User: The target is PaREP6, from Thermoprotei: MELLEEWRKADEEARRIRRESADWNFIEKQPELIKTALKLLVETGDLKMISKLFDIPLSELNDLRLKAKILLVLS

The starting binder is a nanobody, numbered sequentially along its chain: DVQLQASGGGSVQAGGSLRLSCVASQNISDLNIMGWYRQVPGSQRERVALIHGEIIFYAGSVEGRFTISRDNAKNSIYLQMNNLKPEDSAVYYCRAFVGGDYWGQGTQVTVSS

Where do they meet?

Model: All structures and binding outcomes here are model predictions, not assay measurements. The site is mostly helical. The target's L33, L40, M49, L53 and F54 offer hydrophobic surface, with charged residues such as E43, K52 and the loop residue D55 alongside. The binder uses all three CDRs, while its framework residues Y37 and R47 hydrogen-bond to the target's backbone.

User: Does F57→K/R95→E/D101→W enhance affinity, reduce it, or leave it alone?

Model: It greatly reduces predicted affinity. In the parent sequence, the binder's F57 in CDR2 rests on the target's L33, T36 and F54. In CDR3, R95 lies against target L53 and D101 forms a salt bridge with target K52. The design has no reliable pose, so the three substitutions cannot be judged separately.

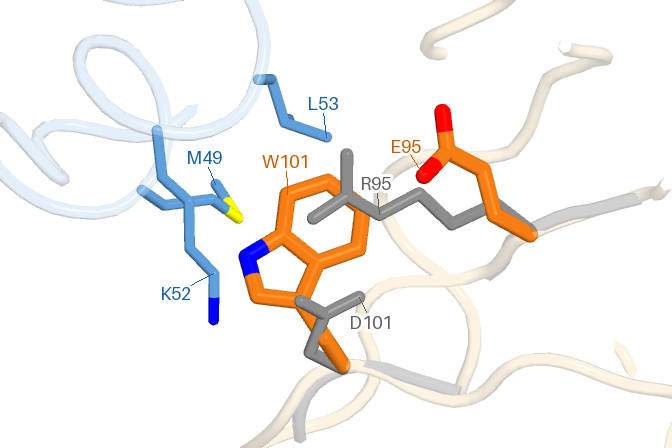
D101→W and R95→E laid onto the parent's pose near M49, K52 and L53, with old side chains gray, new ones orange and target residues blue. Throughout, dashed lines are the polar contacts of just the one model drawn; the discussion ignores those that don't recur across predictions.

User: Would L50→H/F57→Y compromise the binder's hold?

Model: Yes, the predicted hold loosens. Both CDR2 positions lose contact with the target's F54: H50 meets L53 instead, and Y57 keeps only L33 and T36. The binder's R95 also leaves L53. More polar side chains may cover this hydrophobic patch less well.

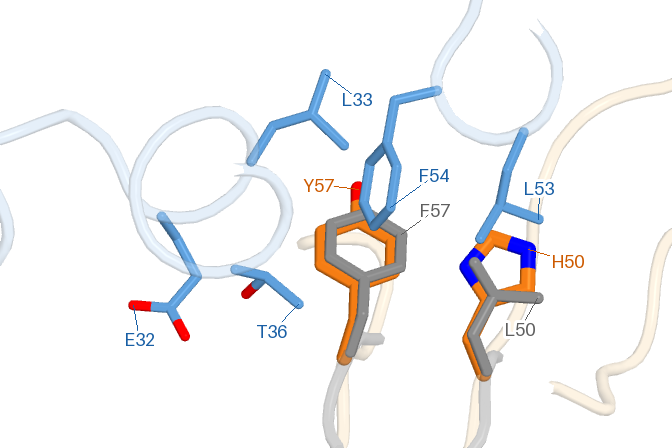
F57→Y and L50→H beside the target's E32, L33, T36, L53 and F54.

User: Should L31→S/H52→N/D101→Q bind worse than the parent sequence?

Model: Yes, far worse by prediction, and without a dependable pose. The binder's L31 in CDR1 only grazes target R15, but H52 in CDR2 sits against target L40 and E43. Giving up that ring along with D101's charge may remove too much support.

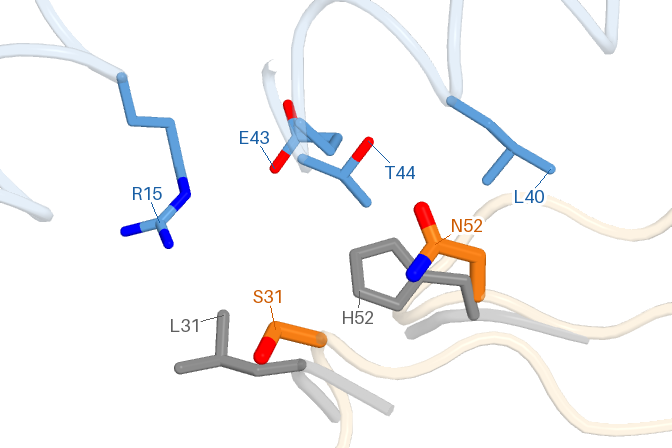
H52→N and L31→S laid onto the parent's pose near the target's R15, L40, E43 and T44.

User: After L31→Y/F57→L/F97→E, does binding go down?

Model: Yes, predicted binding falls, and the placement becomes uncertain. The design removes two phenyl rings from the interface, including CDR3's F97, which lies on the target's M49. Glutamate is plausibly a poor partner for methionine, though its effect is not isolated.

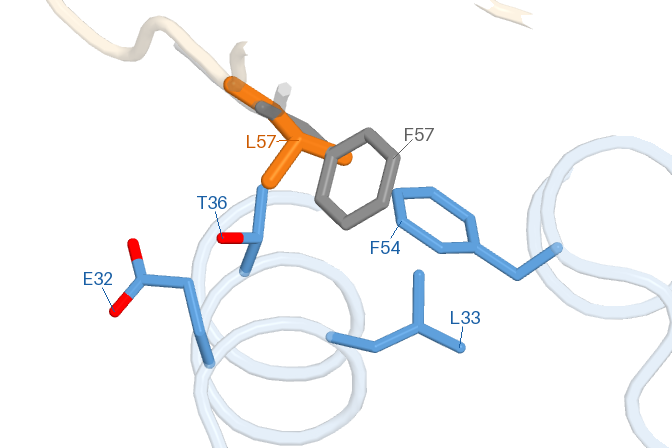
F57→L beside the target's E32, L33, T36 and F54.

User: Does R95→Q weaken or strengthen the grip?

Model: It weakens the predicted grip. The binder's R95 sits near the target's K52, so removing a positive charge might seem helpful. But glutamine hardly reaches target L53, and the binder's F57 loses target F54. Arginine's long side chain apparently contributes more through packing than it costs in repulsion.

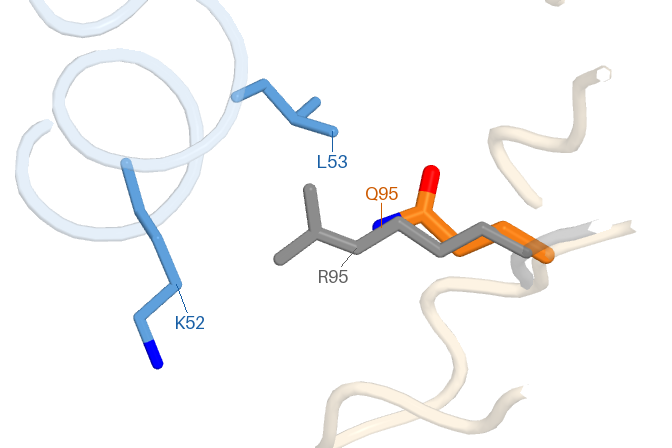
R95→Q beside the target's K52 and L53.

User: What about R95→H? Worth it?

Model: Probably not; binding is predicted to fall. Histidine likewise only brushes the target's L53. The binder's F57 again loses F54, and Y37 loses its hydrogen bond to the L53 backbone. Two shorter replacements behaving alike suggest that reach matters here.

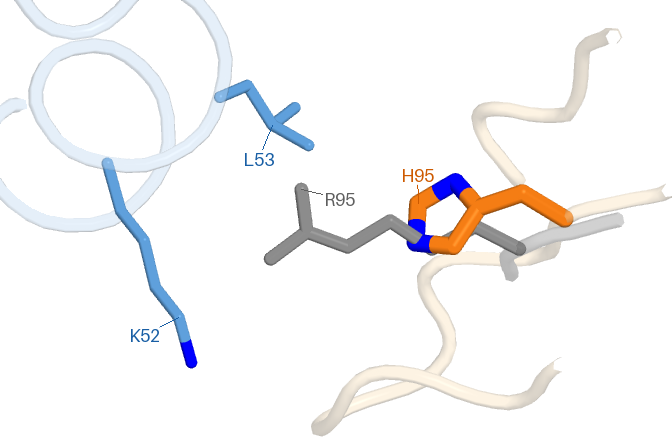
R95→H beside the target's K52 and L53.

User: How would you classify I33→M/I55→T?

Model: As strongly affinity-reducing in the prediction, with no trustworthy pose. The binder's I33 in CDR1 contacts the target's T44, M49 and L53, while I55 in CDR2 lies along K39, L40 and E43. A longer methionine could crowd the first spot, or a polar threonine could leave the second poorly covered.

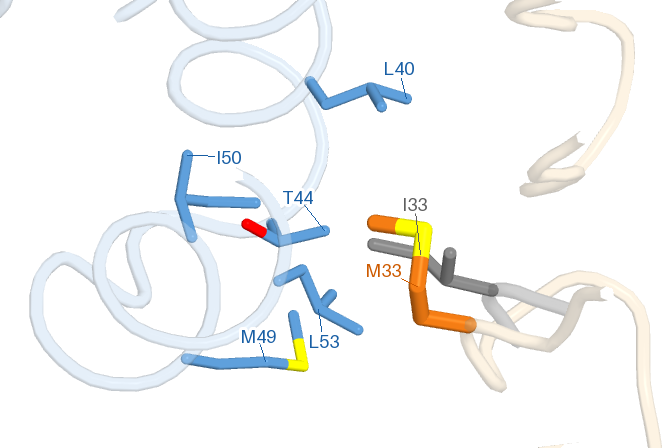
I33→M among the target's L40, T44, M49, I50 and L53.

User: Is F97→I/D101→E likely to compromise the hold?

Model: Yes, a weaker hold is expected. The binder's I97 keeps target M49 and adds L53, but E101 scarcely meets target K52, so retaining the charge does not retain the salt bridge. The binder's I33 also loses M49, and F57 trades target F54 for E32. These losses seem to outweigh the gains.

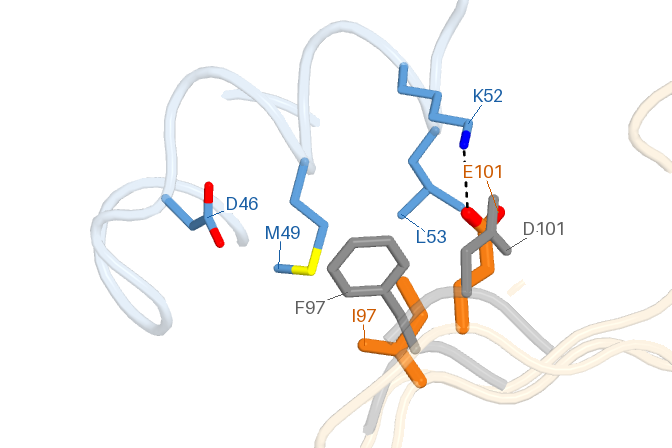
F97→I and D101→E beside the target's D46, M49, K52 and L53.

User: Would L31→G/H52→F/F57→N bind worse than the parent sequence?

Model: Yes, it is predicted to bind worse, and no clear pose emerges. Small, polar asparagine seems ill suited to the target's L33 and F54, and phenylalanine offers no polar group to target E43. Which substitution matters most is unresolved.

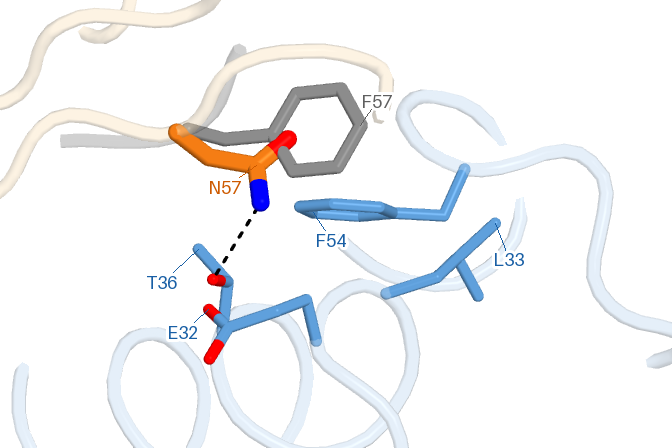
F57→N beside the target's E32, L33, T36 and F54.

User: Does binding drop with F57→I alone?

Model: Yes, predicted binding drops sharply, and the binder has no settled position. Isoleucine is still hydrophobic, which suggests that the target's L33, T36 and F54 need the breadth and flat face of a ring.

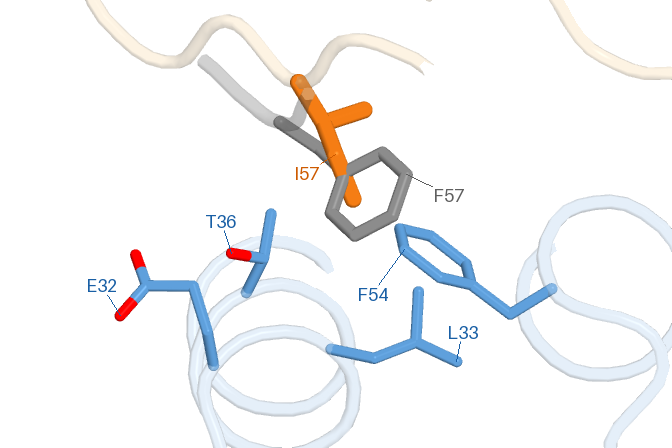
F57→I beside the target's E32, L33, T36 and F54.

User: Which way does I33→S move the grip?

Model: It strengthens the predicted grip, and this design becomes the parent sequence. Serine keeps only target M49, giving up T44 and L53. The binder's R95, however, gains a hydrogen bond to the backbone of target K52, and its close approach to that residue's charge disappears. The gain comes even though binder H52 loses E43 and D101 loses its salt bridge. A smaller residue may let the neighbours settle better.

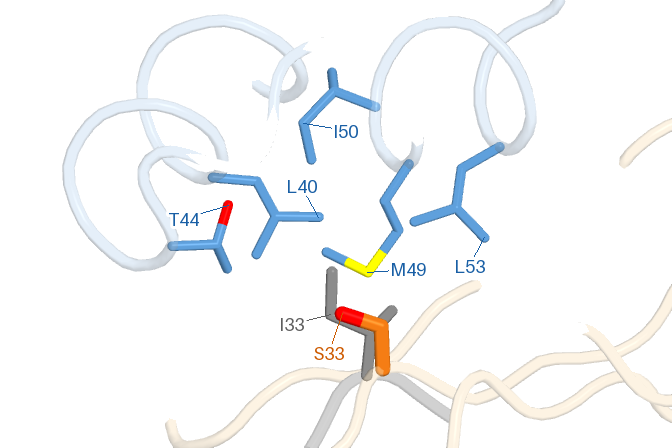
I33→S among the target's L40, T44, M49, I50 and L53.

User: Is S33→V/H52→R/F97→M worth making?

Model: Probably, yes. A gain in binding is predicted, and all three substitutions carry forward. Where the binder's H52 touches target L40 and T44, R52 keeps L40 and forms a salt bridge with E43, despite the target's R15 nearby. Binder position 33 switches from M49 to L53, M97 keeps M49 and L53 while releasing K52, and D101 pairs with K52 again. The new charge pair is an appealing explanation, but the credit cannot be divided.

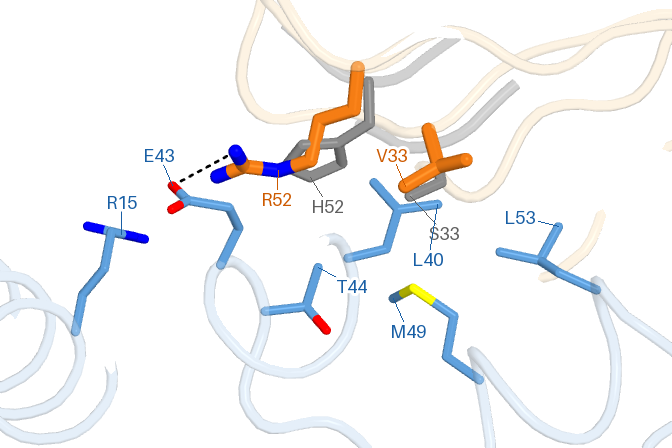
H52→R and S33→V beside the target's R15, L40, E43, T44, M49 and L53.

User: Is L31→Q/D101→T enhancing, reducing or neutral?

Model: Strongly reducing, according to the prediction. The binder's Q31 skims target R15 just as leucine does, while T101 loses the K52 salt bridge and has no lasting target contact. Binder R52 picks up T44. The lost charge is a suspect, but the earlier gain without that bridge argues against it being the whole explanation.

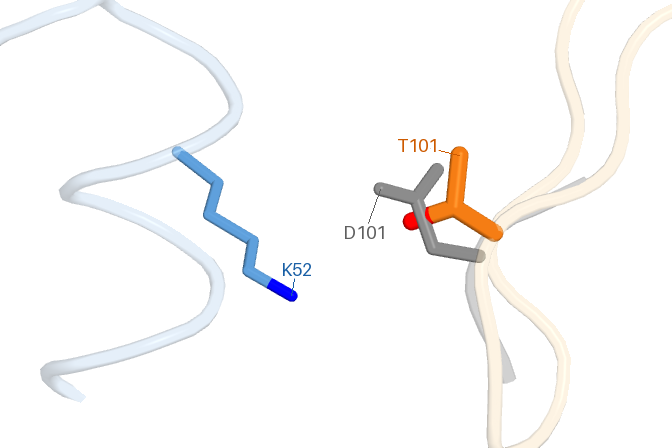
D101→T beside the target's K52.

User: Would the hold suffer with L31→G/R52→Y/F57→Y?

Model: Yes, the modelled hold is much weaker. The binder's Y52 lies against target L40, E43 and T44 but cannot form arginine's salt bridge. Y57 swaps target F54 for E32, and G31 leaves R15. Binder V33 and R47 gain contacts with target L40 and L33 respectively, yet this extra packing apparently cannot make up for the losses.

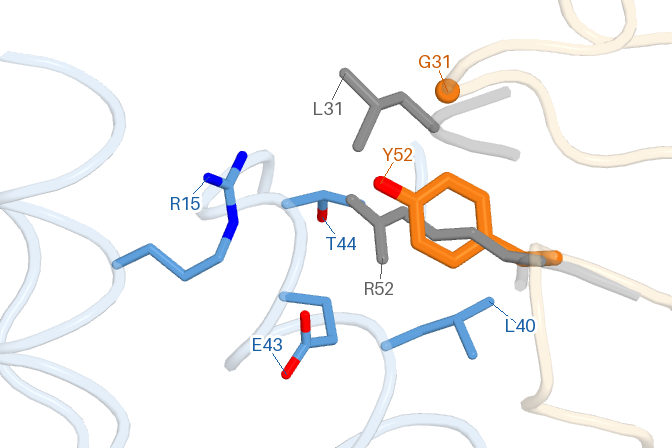
R52→Y and L31→G beside the target's R15, L40, E43 and T44.

User: Should V33→K bind worse than the parent sequence?

Model: Yes, the prediction is far worse, with no credible pose. The binder's V33 tucks against the target's L53. A long, charged lysine probably fits badly in a spot where small side chains do well.

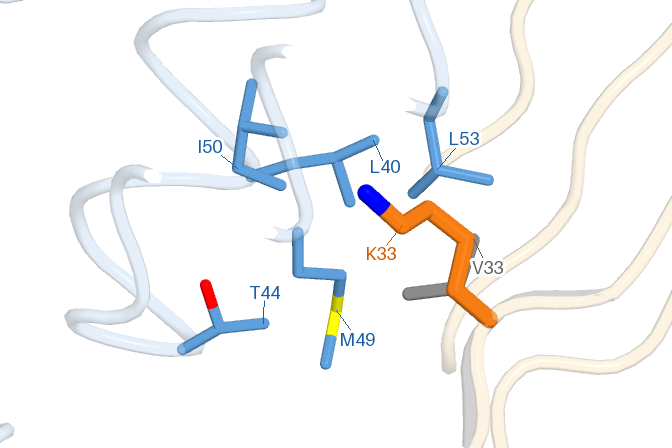
V33→K laid onto the parent's pose among the target's L40, T44, M49, I50 and L53.

User: With just F57→Y, does binding go down?

Model: No, predicted binding stays about level, and the parent sequence keeps F57. Tyrosine preserves the contacts with target L33, T36 and F54 and adds E32. The ring seems to be what counts. This also points toward the accompanying substitutions in the earlier tyrosine designs, although L50→H was made on a different parent.

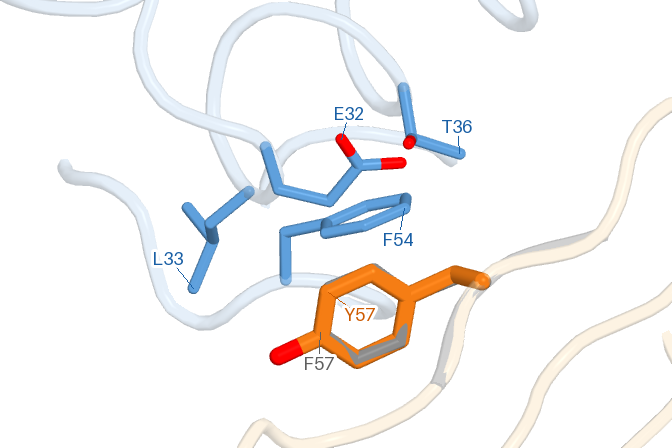
F57→Y beside the target's E32, L33, T36 and F54.

User: Does L31→G/V98→I loosen or tighten the grip?

Model: It tightens the predicted grip, giving a new parent sequence. The binder's G31 gives up a faint touch on target R15, position 98 in CDR3 has no persistent target contact before or after, and D101 loses its bridge to K52. The contacts do not explain the gain; a change in loop shape is one possibility.

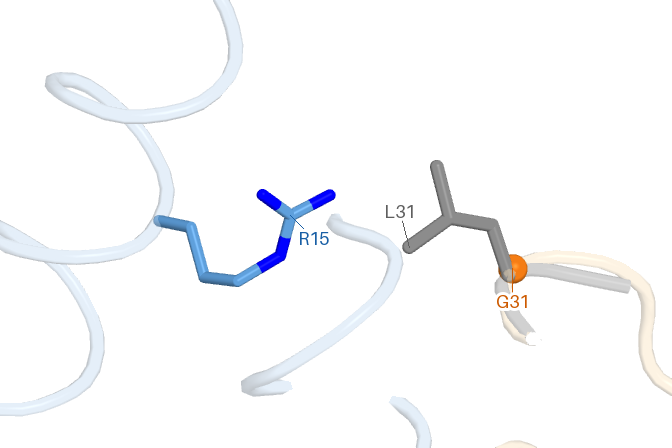
L31→G near the target's R15.

User: And F57→L, is that worth it?

Model: Probably not; a large loss of binding is predicted. The binder shifts, and L57 meets the target's W7, A10, A14 and L74 instead of L33, T36 and F54. Binder L50 loses target L53, and R95 loses its hydrogen bond to K52. Together with the isoleucine result, this suggests that the ring anchors the pose.

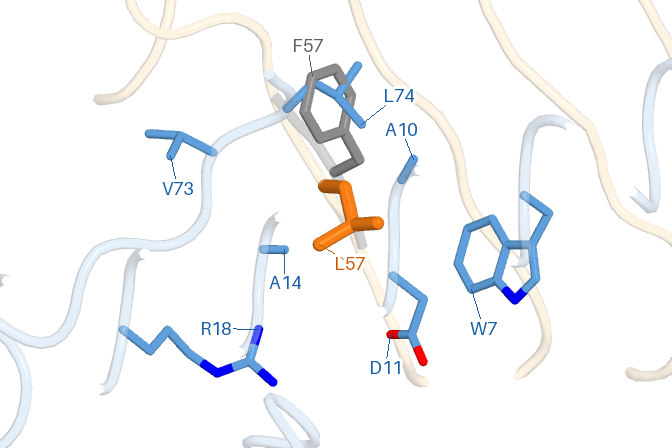
F57→L with the old binder laid onto the new pose, near the target's W7, A10, D11, A14, R18, V73 and L74.

User: Which design is best overall?

Model: The one carrying L31→G/I33→V/H52→R/F97→M/V98→I relative to the start: DVQLQASGGGSVQAGGSLRLSCVASQNISDGNVMGWYRQVPGSQRERVALIRGEIIFYAGSVEGRFTISRDNAKNSIYLQMNNLKPEDSAVYYCRAMIGGDYWGQGTQVTVSS

It is predicted to bind far better than the starting nanobody, with a confidently modelled interface.

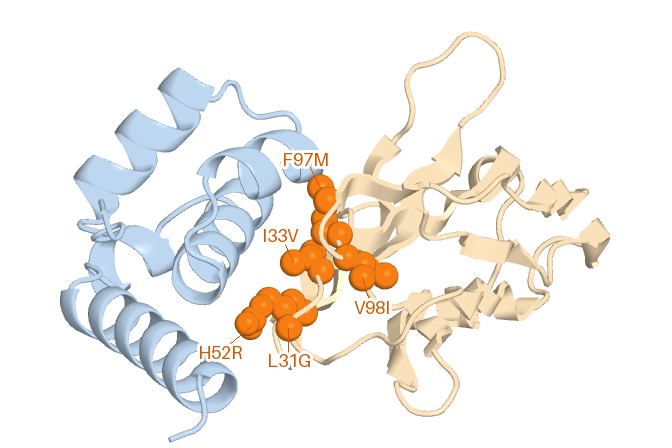
The whole final complex, with the target pale blue, the binder pale orange and side chains that differ from the start as orange spheres.

User: So what does this target want from a binder?

Model: The predictions favor an aromatic ring, phenylalanine or tyrosine, at binder position 57, covering the target's L33, T36 and F54. They favor arginine at 95, long enough to lie on target L53 and hydrogen-bond to the K52 backbone, and a small residue such as serine or valine at 33. Arginine at 52, pairing with target E43, and methionine at 97, over M49 and L53, are supported as part of a combination.

The best design also keeps binder L50 on target L53 and F54, and I55 on K39 and L40. Its Y37 and R47 bond to the target's backbone, with R47 also pairing with D55, though neither is varied here. Keeping D101 is prudent, since every design replacing it fares worse, but it never changes alone and its salt bridge is absent from the best design.

The predictions disfavor aliphatic replacements for the ring at 57, shorter side chains at 95 and lysine at 33. Less certainly, they argue against histidine at 50 and against giving up the positive charge at 52.